# Designing a nanobody against a DUF2442 protein

Our target is a bacterial DUF2442 domain-containing protein.

Target sequence: MLNVSVKAAIHIKSHILEIEFSDGHKQIVDFAPFIFSDGHPDYEKYKSESGFLTFEIVDGNINWDDYTMIFPVEDLYKNHIR

Starting nanobody, numbered sequentially along the chain: QVQLVESGGGLVQAGGSLRLSCAASESISSLYAMGWFRQAPGPEREFVATIFIESGTTYYRNSVKGRFTISRDNAKNTVYLQMNNMKPEDTAVYYCAAQRLGDDGGFSGTYYWGQGTQVTVSS

A model of the two together, with the target as the first chain:
């Protein structure tokens, strides 16, 4: 595991965030493919921008609704959730 | 098509323990994530726990942290949910879920769901 954490996340547009990590690295991640993936009804509320933007930075990661949607920091850092 | 078969549900007294199993019909090493969701009468289905297969990273809903543990056995293509210190509010149908990413290298992934197993915690 990389020894970094998420420091901040800034909404760019739609379901795209610019994520800043504790080492100063920045990554642009598009979450739409996972949110609009077939077969996951628990992500329905995140299809709207307002639902998507309810995330919080908790314990060095981006956390939606008590871990309902969450990704390993390494995947965000490398942009491997596409 | 990945098939998921849950087992280990049943009746348990409050404070007791139960272990759920979810066997996959294919190698779990090809999956991105596996996890557990639960559905009680009335409330919406809620997340319980997930494990990301490659990294082994785990996450839990706050109400089960410290009581539930998700783990995997790659050789048996099985994911487990060990549930300790169970409470009546843990009563639900528990569903195993898995996510595969698409073969095209993109996000065209698919979610697979088991049939569910009933867990009942009596006071």
């Amino acid at each position: 595991m990389l020894n970094v954490s998420v420091k901040a996340a800034i909404h760019i547009k739609s379901h795209i965030l610019e994520i800043e990590f504790s080492d100063g690295h920045k990554q642009i991640v598009d979450f739409a493919p996972f949110i609009f993936s077939d077969g996951h009804p628990d992500y329905e509320k995140y299809k709207s921008e307002s639902g998507f933007l309810t995330f919080e930075i908790v314990d060095g990661n981006i956390n939606w609704d008590d871990y309902t949607m969450i990704f390993p920091v390494e995947d965000l850092y490398k942009n491997h959730i596409r | 098509q990945v098939q998921l078969v849950e087992s280990g549900g049943g009746l348990v007294q409050a404070g007791g323990s139960l272990r759920l199993s979810c066997a996959a019909s294919e190698s779990i090493s090809s999956l991105y994530a596996m996890g557990w969701f639960r559905q009680a009468p009335g409330p919406e289905r809620e997340f319980v726990a997930t494990i990301f297969i490659e990294s082994g990273t785990t996450y839990y809903r706050n109400s089960v942290k410290g009581r539930f543990t998700i783990s995997r056995d790659n050789a048996k293509n099985t994911v487990y949910l060990q549930m300790n210190n169970m409470k009546p509010e843990d009563t639900a149908v528990y569903y195993c879920a898995a996510q595969r990413l698409g073969d095209d290298g993109g996000f065209s992934g698919t979610y697979y769901w088991g049939q569910g197993t009933q867990v009942t915690v009596s006071s």

The structures and effects we discuss are computed predictions, and real binding may differ.

## The aromatic side chains of the CDRs

We begin with F107W and T110N in CDR3, a pair predicted to destabilize the complex relative to the starting nanobody, our reference. The binder's F107 rests against target P33, F34, I81 and R82 and shares a backbone hydrogen bond with R82, while its T110 only grazes target D38. The variant cannot be placed reliably, so we cannot say which contacts survive. We keep the reference.

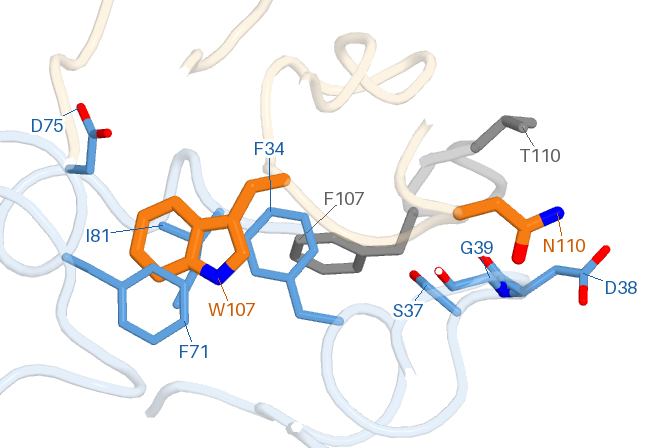
F107W and T110N are overlaid on the reference near target F34, D38 and I81, with old side chains gray, new ones orange and target residues blue. These views use one predicted model apiece and draw its polar contacts as dashes; some don't hold up in repeat predictions, and the text doesn't count them.

Next come Y32V in CDR1 and G105L in CDR3, and the prediction is strong destabilization. The binder's Y32 touches target F34 and D75 and hydrogen-bonds to D75, whereas its G105 hardly reaches target R82. Valine has neither the ring nor the hydroxyl, a plausible cause, but we have two swaps and no dependable structure.

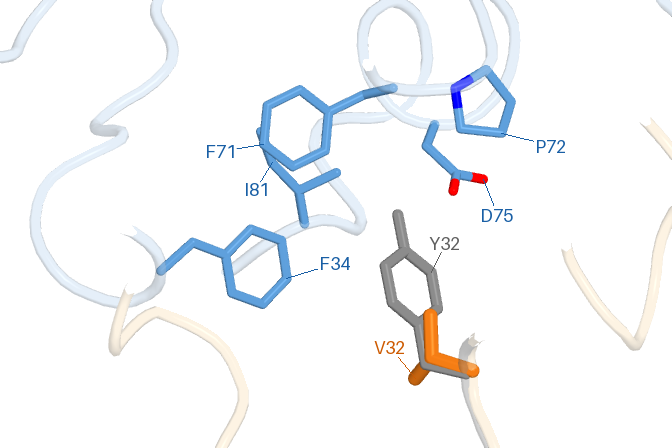
Y32V is overlaid on the reference near target F34 and D75.

In CDR2, F52G with Y59W is predicted to destabilize the complex severely. The binder's F52 lies against target P72, and its Y59 contacts target Y67 and I70 while hydrogen-bonding to N61. Glycine removes one ring, and tryptophan enlarges the other and lacks the hydroxyl. Either could matter, and the new arrangement is uncertain.

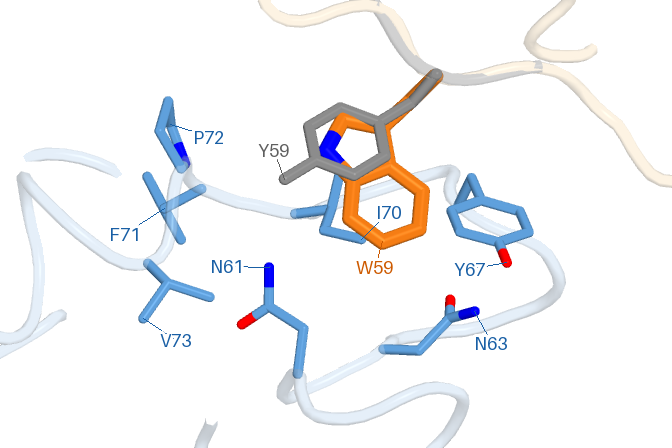
Y59W is overlaid on the reference near target N61, Y67 and I70.

Back in CDR3, Q99S and Y111S bring a large predicted destabilization. In the reference, Q99 meets target F34, and Y111 covers target G39 and H40. Serines may be too short to reach this surface, although we have no trustworthy model to check.

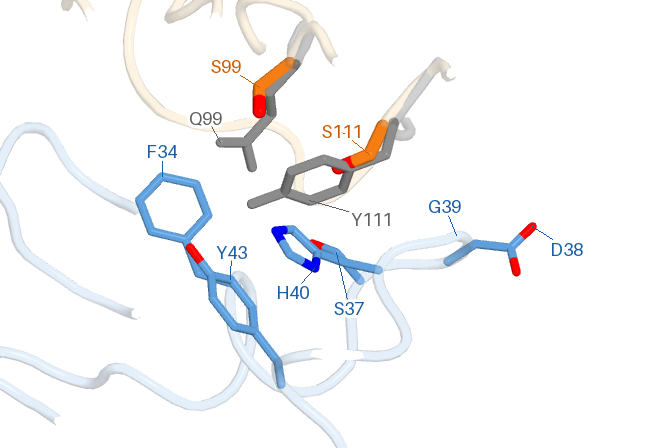
Q99S and Y111S are overlaid on the reference near target F34, G39 and H40.

Now we combine T57S in CDR2 with F107L, which is predicted to destabilize the complex. The binder's T57 only brushes target P72, and serine merely removes a methyl group. Leucine keeps position 107 hydrophobic but gives up the ring beside target P33 and F34. With the variant's placement unsettled, the cause stays open.

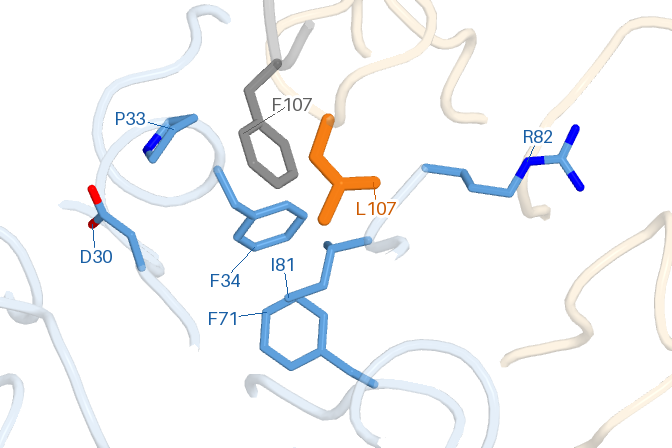
F107L is shown with target P33, F34, I81 and R82.

With T57F and Y111G, the complex is predicted to be greatly destabilized. We add bulk near target P72 and remove the whole side chain facing target G39 and H40. No reliable structure emerges. Both trials that shrink binder position 111 fare badly, suggesting that its ring matters, though each includes another swap.

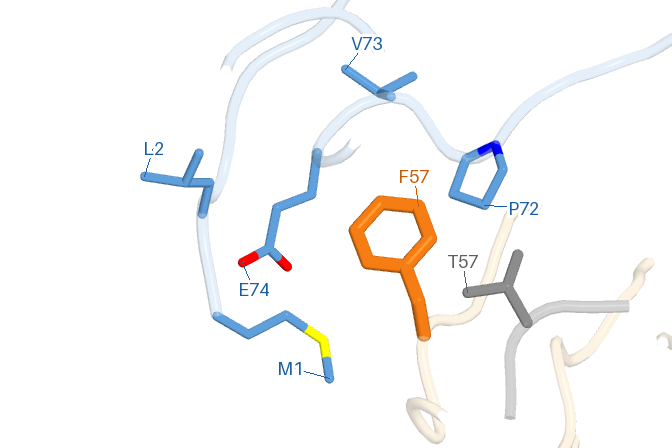
T57F is shown with target P72, V73 and E74.

## The surfaces around target S37, P72 and R82

Still working from the starting nanobody, we try Q99Y and G102D in CDR3, which are predicted to stabilize the complex strongly. The binder's Y99 keeps glutamine's contact with target F34 and also reaches target S37, hydrogen-bonding to it. Binder position 102 makes no lasting contact before or after.

Elsewhere, binder E54 gains target R82, binder F107 trades target P33 for V29, and binder S108 takes over the P33 contact. A ring with a polar tip seems well suited to neighboring phenylalanine and serine, but D102 could also help by shaping the loop. Both swaps enter the reference.

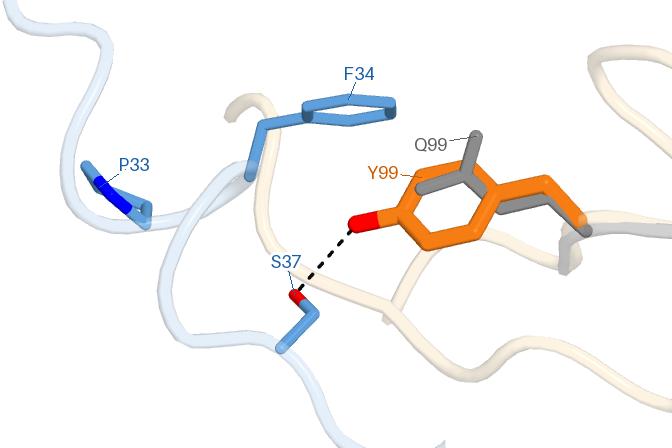
Q99Y is shown with target P33, F34 and S37.

F52M, on its own, is predicted to destabilize this new reference sharply. Aromatic faces often stack well on proline, and flexible methionine may be a poor substitute against target P72. That is an inference, since the new contacts cannot be resolved.

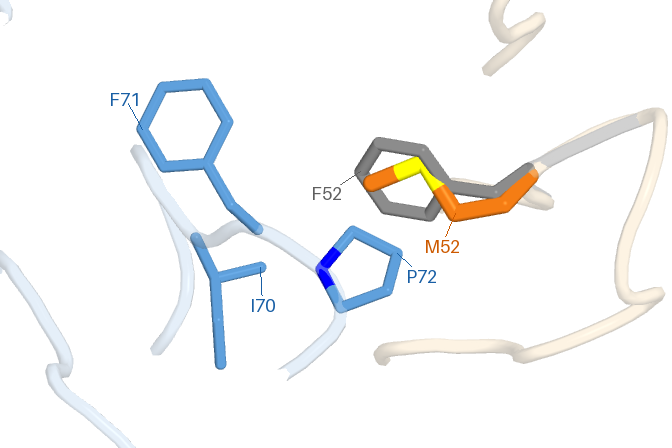
F52M is overlaid on the reference near target I70, F71 and P72.

What about F52Y, together with S30W in CDR1? We again get a large predicted destabilization. The binder's Y52 still lies on target P72 and adds a hydrogen bond to the backbone of target I70. Binder position 30 has no steady contact either way, and binder E54 loses target R82. These contacts do not readily explain so large a loss, so notice that an extra hydrogen bond guarantees nothing.

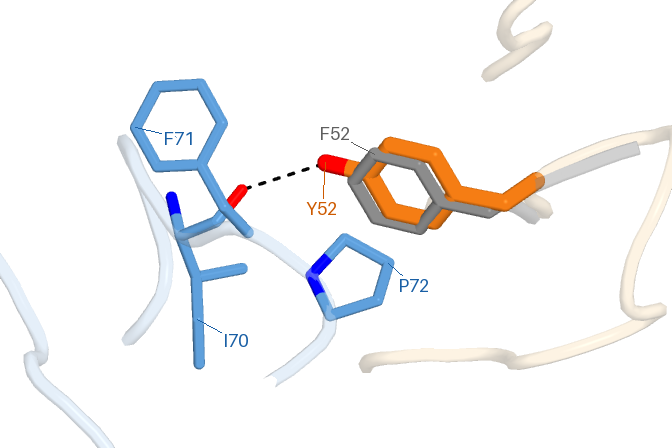
F52Y is shown with target I70, F71 and P72.

Pairing S29W in CDR1 with L101I in CDR3 is predicted to destabilize the complex. Binder position 29 stays out of steady contact, while position 101 shifts from target I81 to R82. The binder's Y99 gains a hydrogen bond to the R82 backbone, and its F107 exchanges target V29 for P33 and R82. Meanwhile, its Y32 loses target I81 and its E54 loses R82. No single cause stands out.

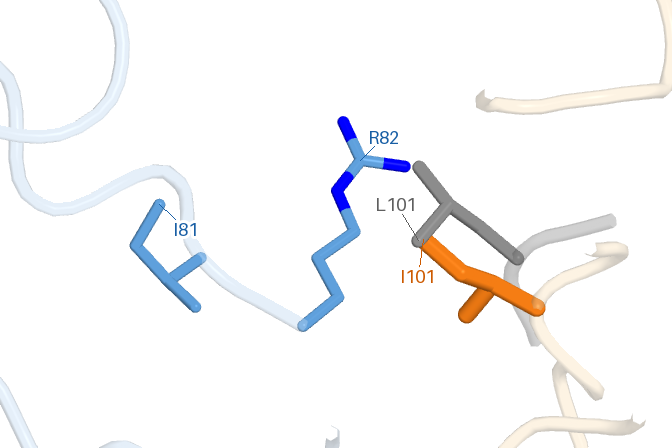
L101I is shown with target I81 and R82.

The single CDR3 swap G109N is predicted to be strongly destabilizing. The glycine's backbone hydrogen-bonds to target S37, whereas the new residue bonds to the backbones of target D38 and R82. Binder Y59 gains target F71, but binder Y99 loses its bond to S37, and binder Y32 and E54 lose target I81 and R82, respectively. Perhaps asparagine fits only by pulling the loop out of a better arrangement.

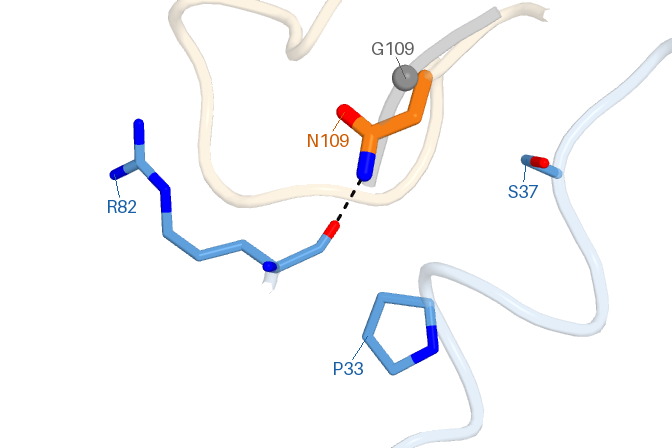
G109N is shown with target P33, S37 and R82.

We return to CDR2 with F52L, and the predicted destabilization is large. We cannot tell where leucine settles relative to target P72. Since methionine also fares badly here, hydrophobicity alone seems insufficient, and phenylalanine's particular shape probably counts.

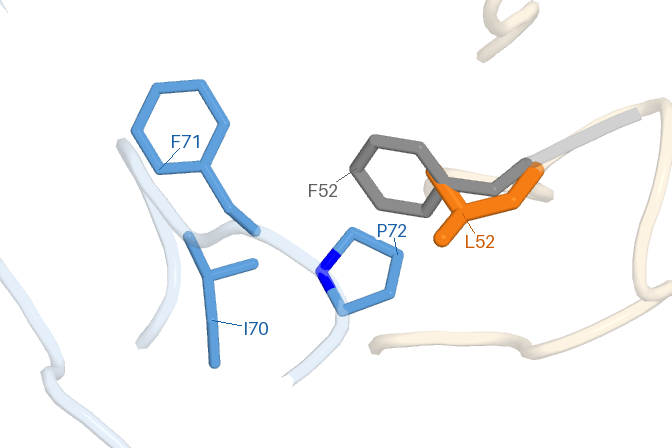
F52L is overlaid on the reference near target I70, F71 and P72.

## CDR3 positions 107 to 111

Y32I and F107I together are predicted to destabilize the complex greatly. In the current reference, Y32 hydrogen-bonds to target D75 and touches target I81, while F107 meets target V29 and I81. The variant's geometry is unclear, but isoleucine, like valine earlier, cannot supply the side-chain bond to D75, which may contribute.

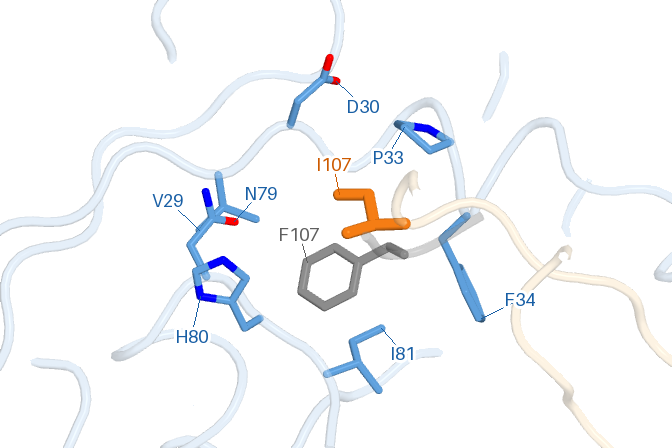
F107I is overlaid on the reference near target V29, P33 and I81.

Now take Y111W alone, which is predicted to stabilize the complex substantially. Tryptophan keeps the partners that tyrosine has in the reference: target F34, G39, H40 and Y43, plus a backbone hydrogen bond with target D38. Nearby, the binder's framework W113 gains target P41, while its E54 loses target R82. The broader ring probably covers the same patch more fully. We carry W111 forward.

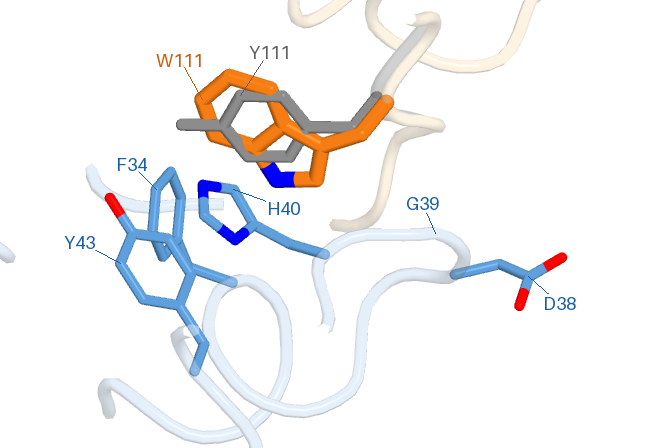
Y111W is shown with target F34, D38, G39, H40 and Y43.

Adding F107Q and G109S is predicted to stabilize the complex further. The binder's F107, by now against target P33 and R82, becomes a glutamine with no persistent contact. Its position 109 trades a backbone bond to target S37 for glancing contacts with S37, D38 and R82, and its T110 gains a hydrogen bond to the D38 backbone. The loop may sit better overall, with a polar residue at 107 tolerating solvent, but we cannot separate the swaps. Both join the reference.

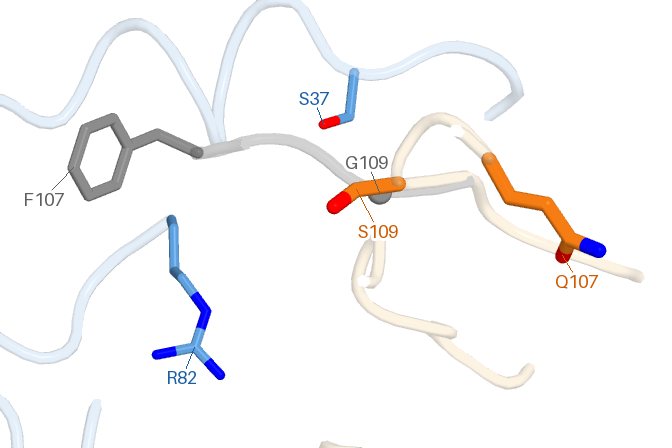
F107Q and G109S are shown near target S37 and R82, with the earlier binder overlaid on the new structure.

The reversal W111Y is predicted to destabilize the complex strongly. Tyrosine keeps the same partners and even adds a hydrogen bond to target Y43, while binder S109 gains a backbone bond with target D38. However, binder Y99 loses its bonds to target S37 and the R82 backbone, and binder T110 loses its bond to D38. Tryptophan may therefore support the surrounding loop, and it stays.

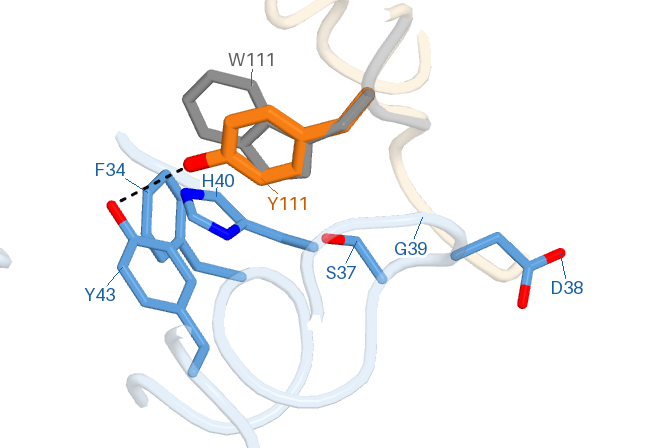
W111Y is shown with target F34, S37, D38, H40 and Y43.

When Y99R accompanies W111Y, we also see heavy predicted destabilization. The reference's Y99 lies against target F34, S37 and R82, so arginine could bring a positive charge near another. But the variant has no credible placement, and W111Y is already costly alone, so we cannot assign arginine's share.

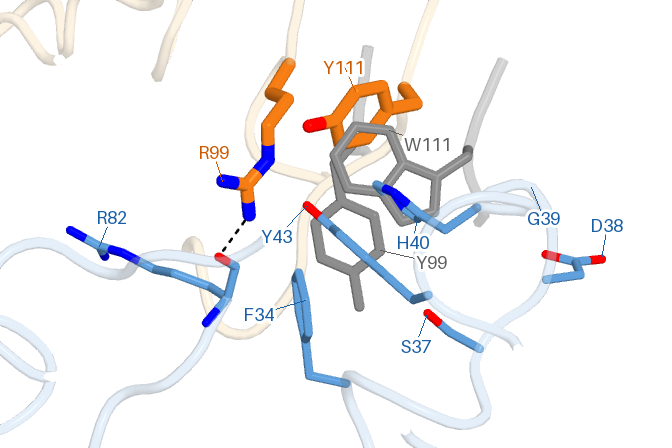
Y99R and W111Y are shown with target F34, S37, Y43 and R82.

Y59L with T110E is predicted to destabilize the complex severely, leaving the reference unchanged. Leucine lacks the hydroxyl that bonds to target N61 and the ring that meets target Y67 and I70. Glutamate would put a negative charge near target D38, whose backbone bonds to the binder's T110. Both explanations are plausible, though the new contacts are unknown.

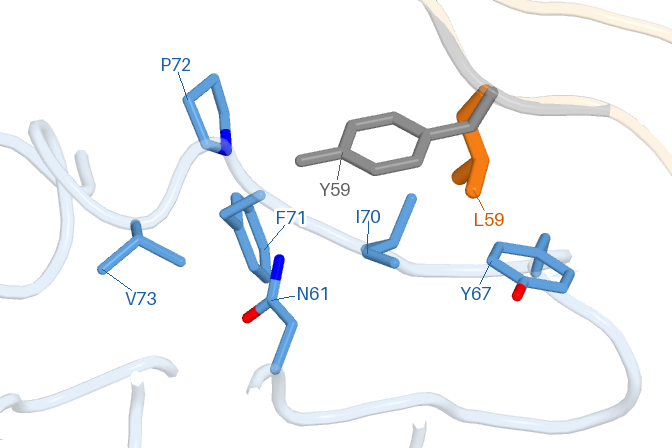
Y59L is overlaid on the reference near target N61, Y67 and I70.

## The whole interface

Our best design carries Q99Y, G102D, F107Q, G109S and Y111W. Together they are predicted to stabilize the complex greatly relative to the start, and the interface is modelled with confidence.

Final sequence: QVQLVESGGGLVQAGGSLRLSCAASESISSLYAMGWFRQAPGPEREFVATIFIESGTTYYRNSVKGRFTISRDNAKNTVYLQMNNMKPEDTAVYYCAAYRLDDDGGQSSTWYWGQGTQVTVSS

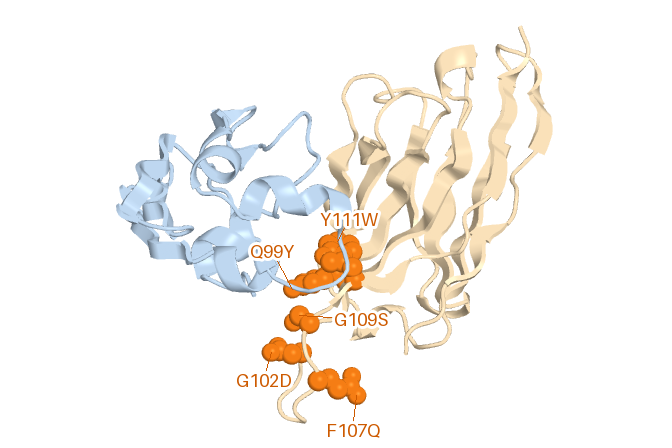
The final complex has the target in pale blue, the binder in pale orange and the changed side chains as orange spheres.

So what does this target want? In CDR3, the predictions most clearly favor tryptophan at 111, spread over target F34, G39, H40 and Y43. They also favor a loop with Y99 bridging target F34, S37 and R82, L101 beside R82, and T110 bonding to the target's D38 backbone. Polar Q107 and small S109 are favored as a pair, just as Y99 is favored in company with D102.

In the other loops, the predictions favor keeping phenylalanine at 52 against target P72. With less direct evidence, they favor tyrosines at 32 and 59, which hydrogen-bond to target D75 and N61.

The framework carries contacts too, although no trial tests them. Its aromatic F37 and W113 meet the target's H40 region, and its F47 and K65 meet target Y67. Its N62 hydrogen-bonds to target D66, while its R45 and R61 form salt bridges with target D42 and D66.

The predictions argue against methionine or leucine at binder position 52, asparagine at 109, and smaller side chains at 111. They also caution us against choosing a swap for one new hydrogen bond without checking what its neighbors lose.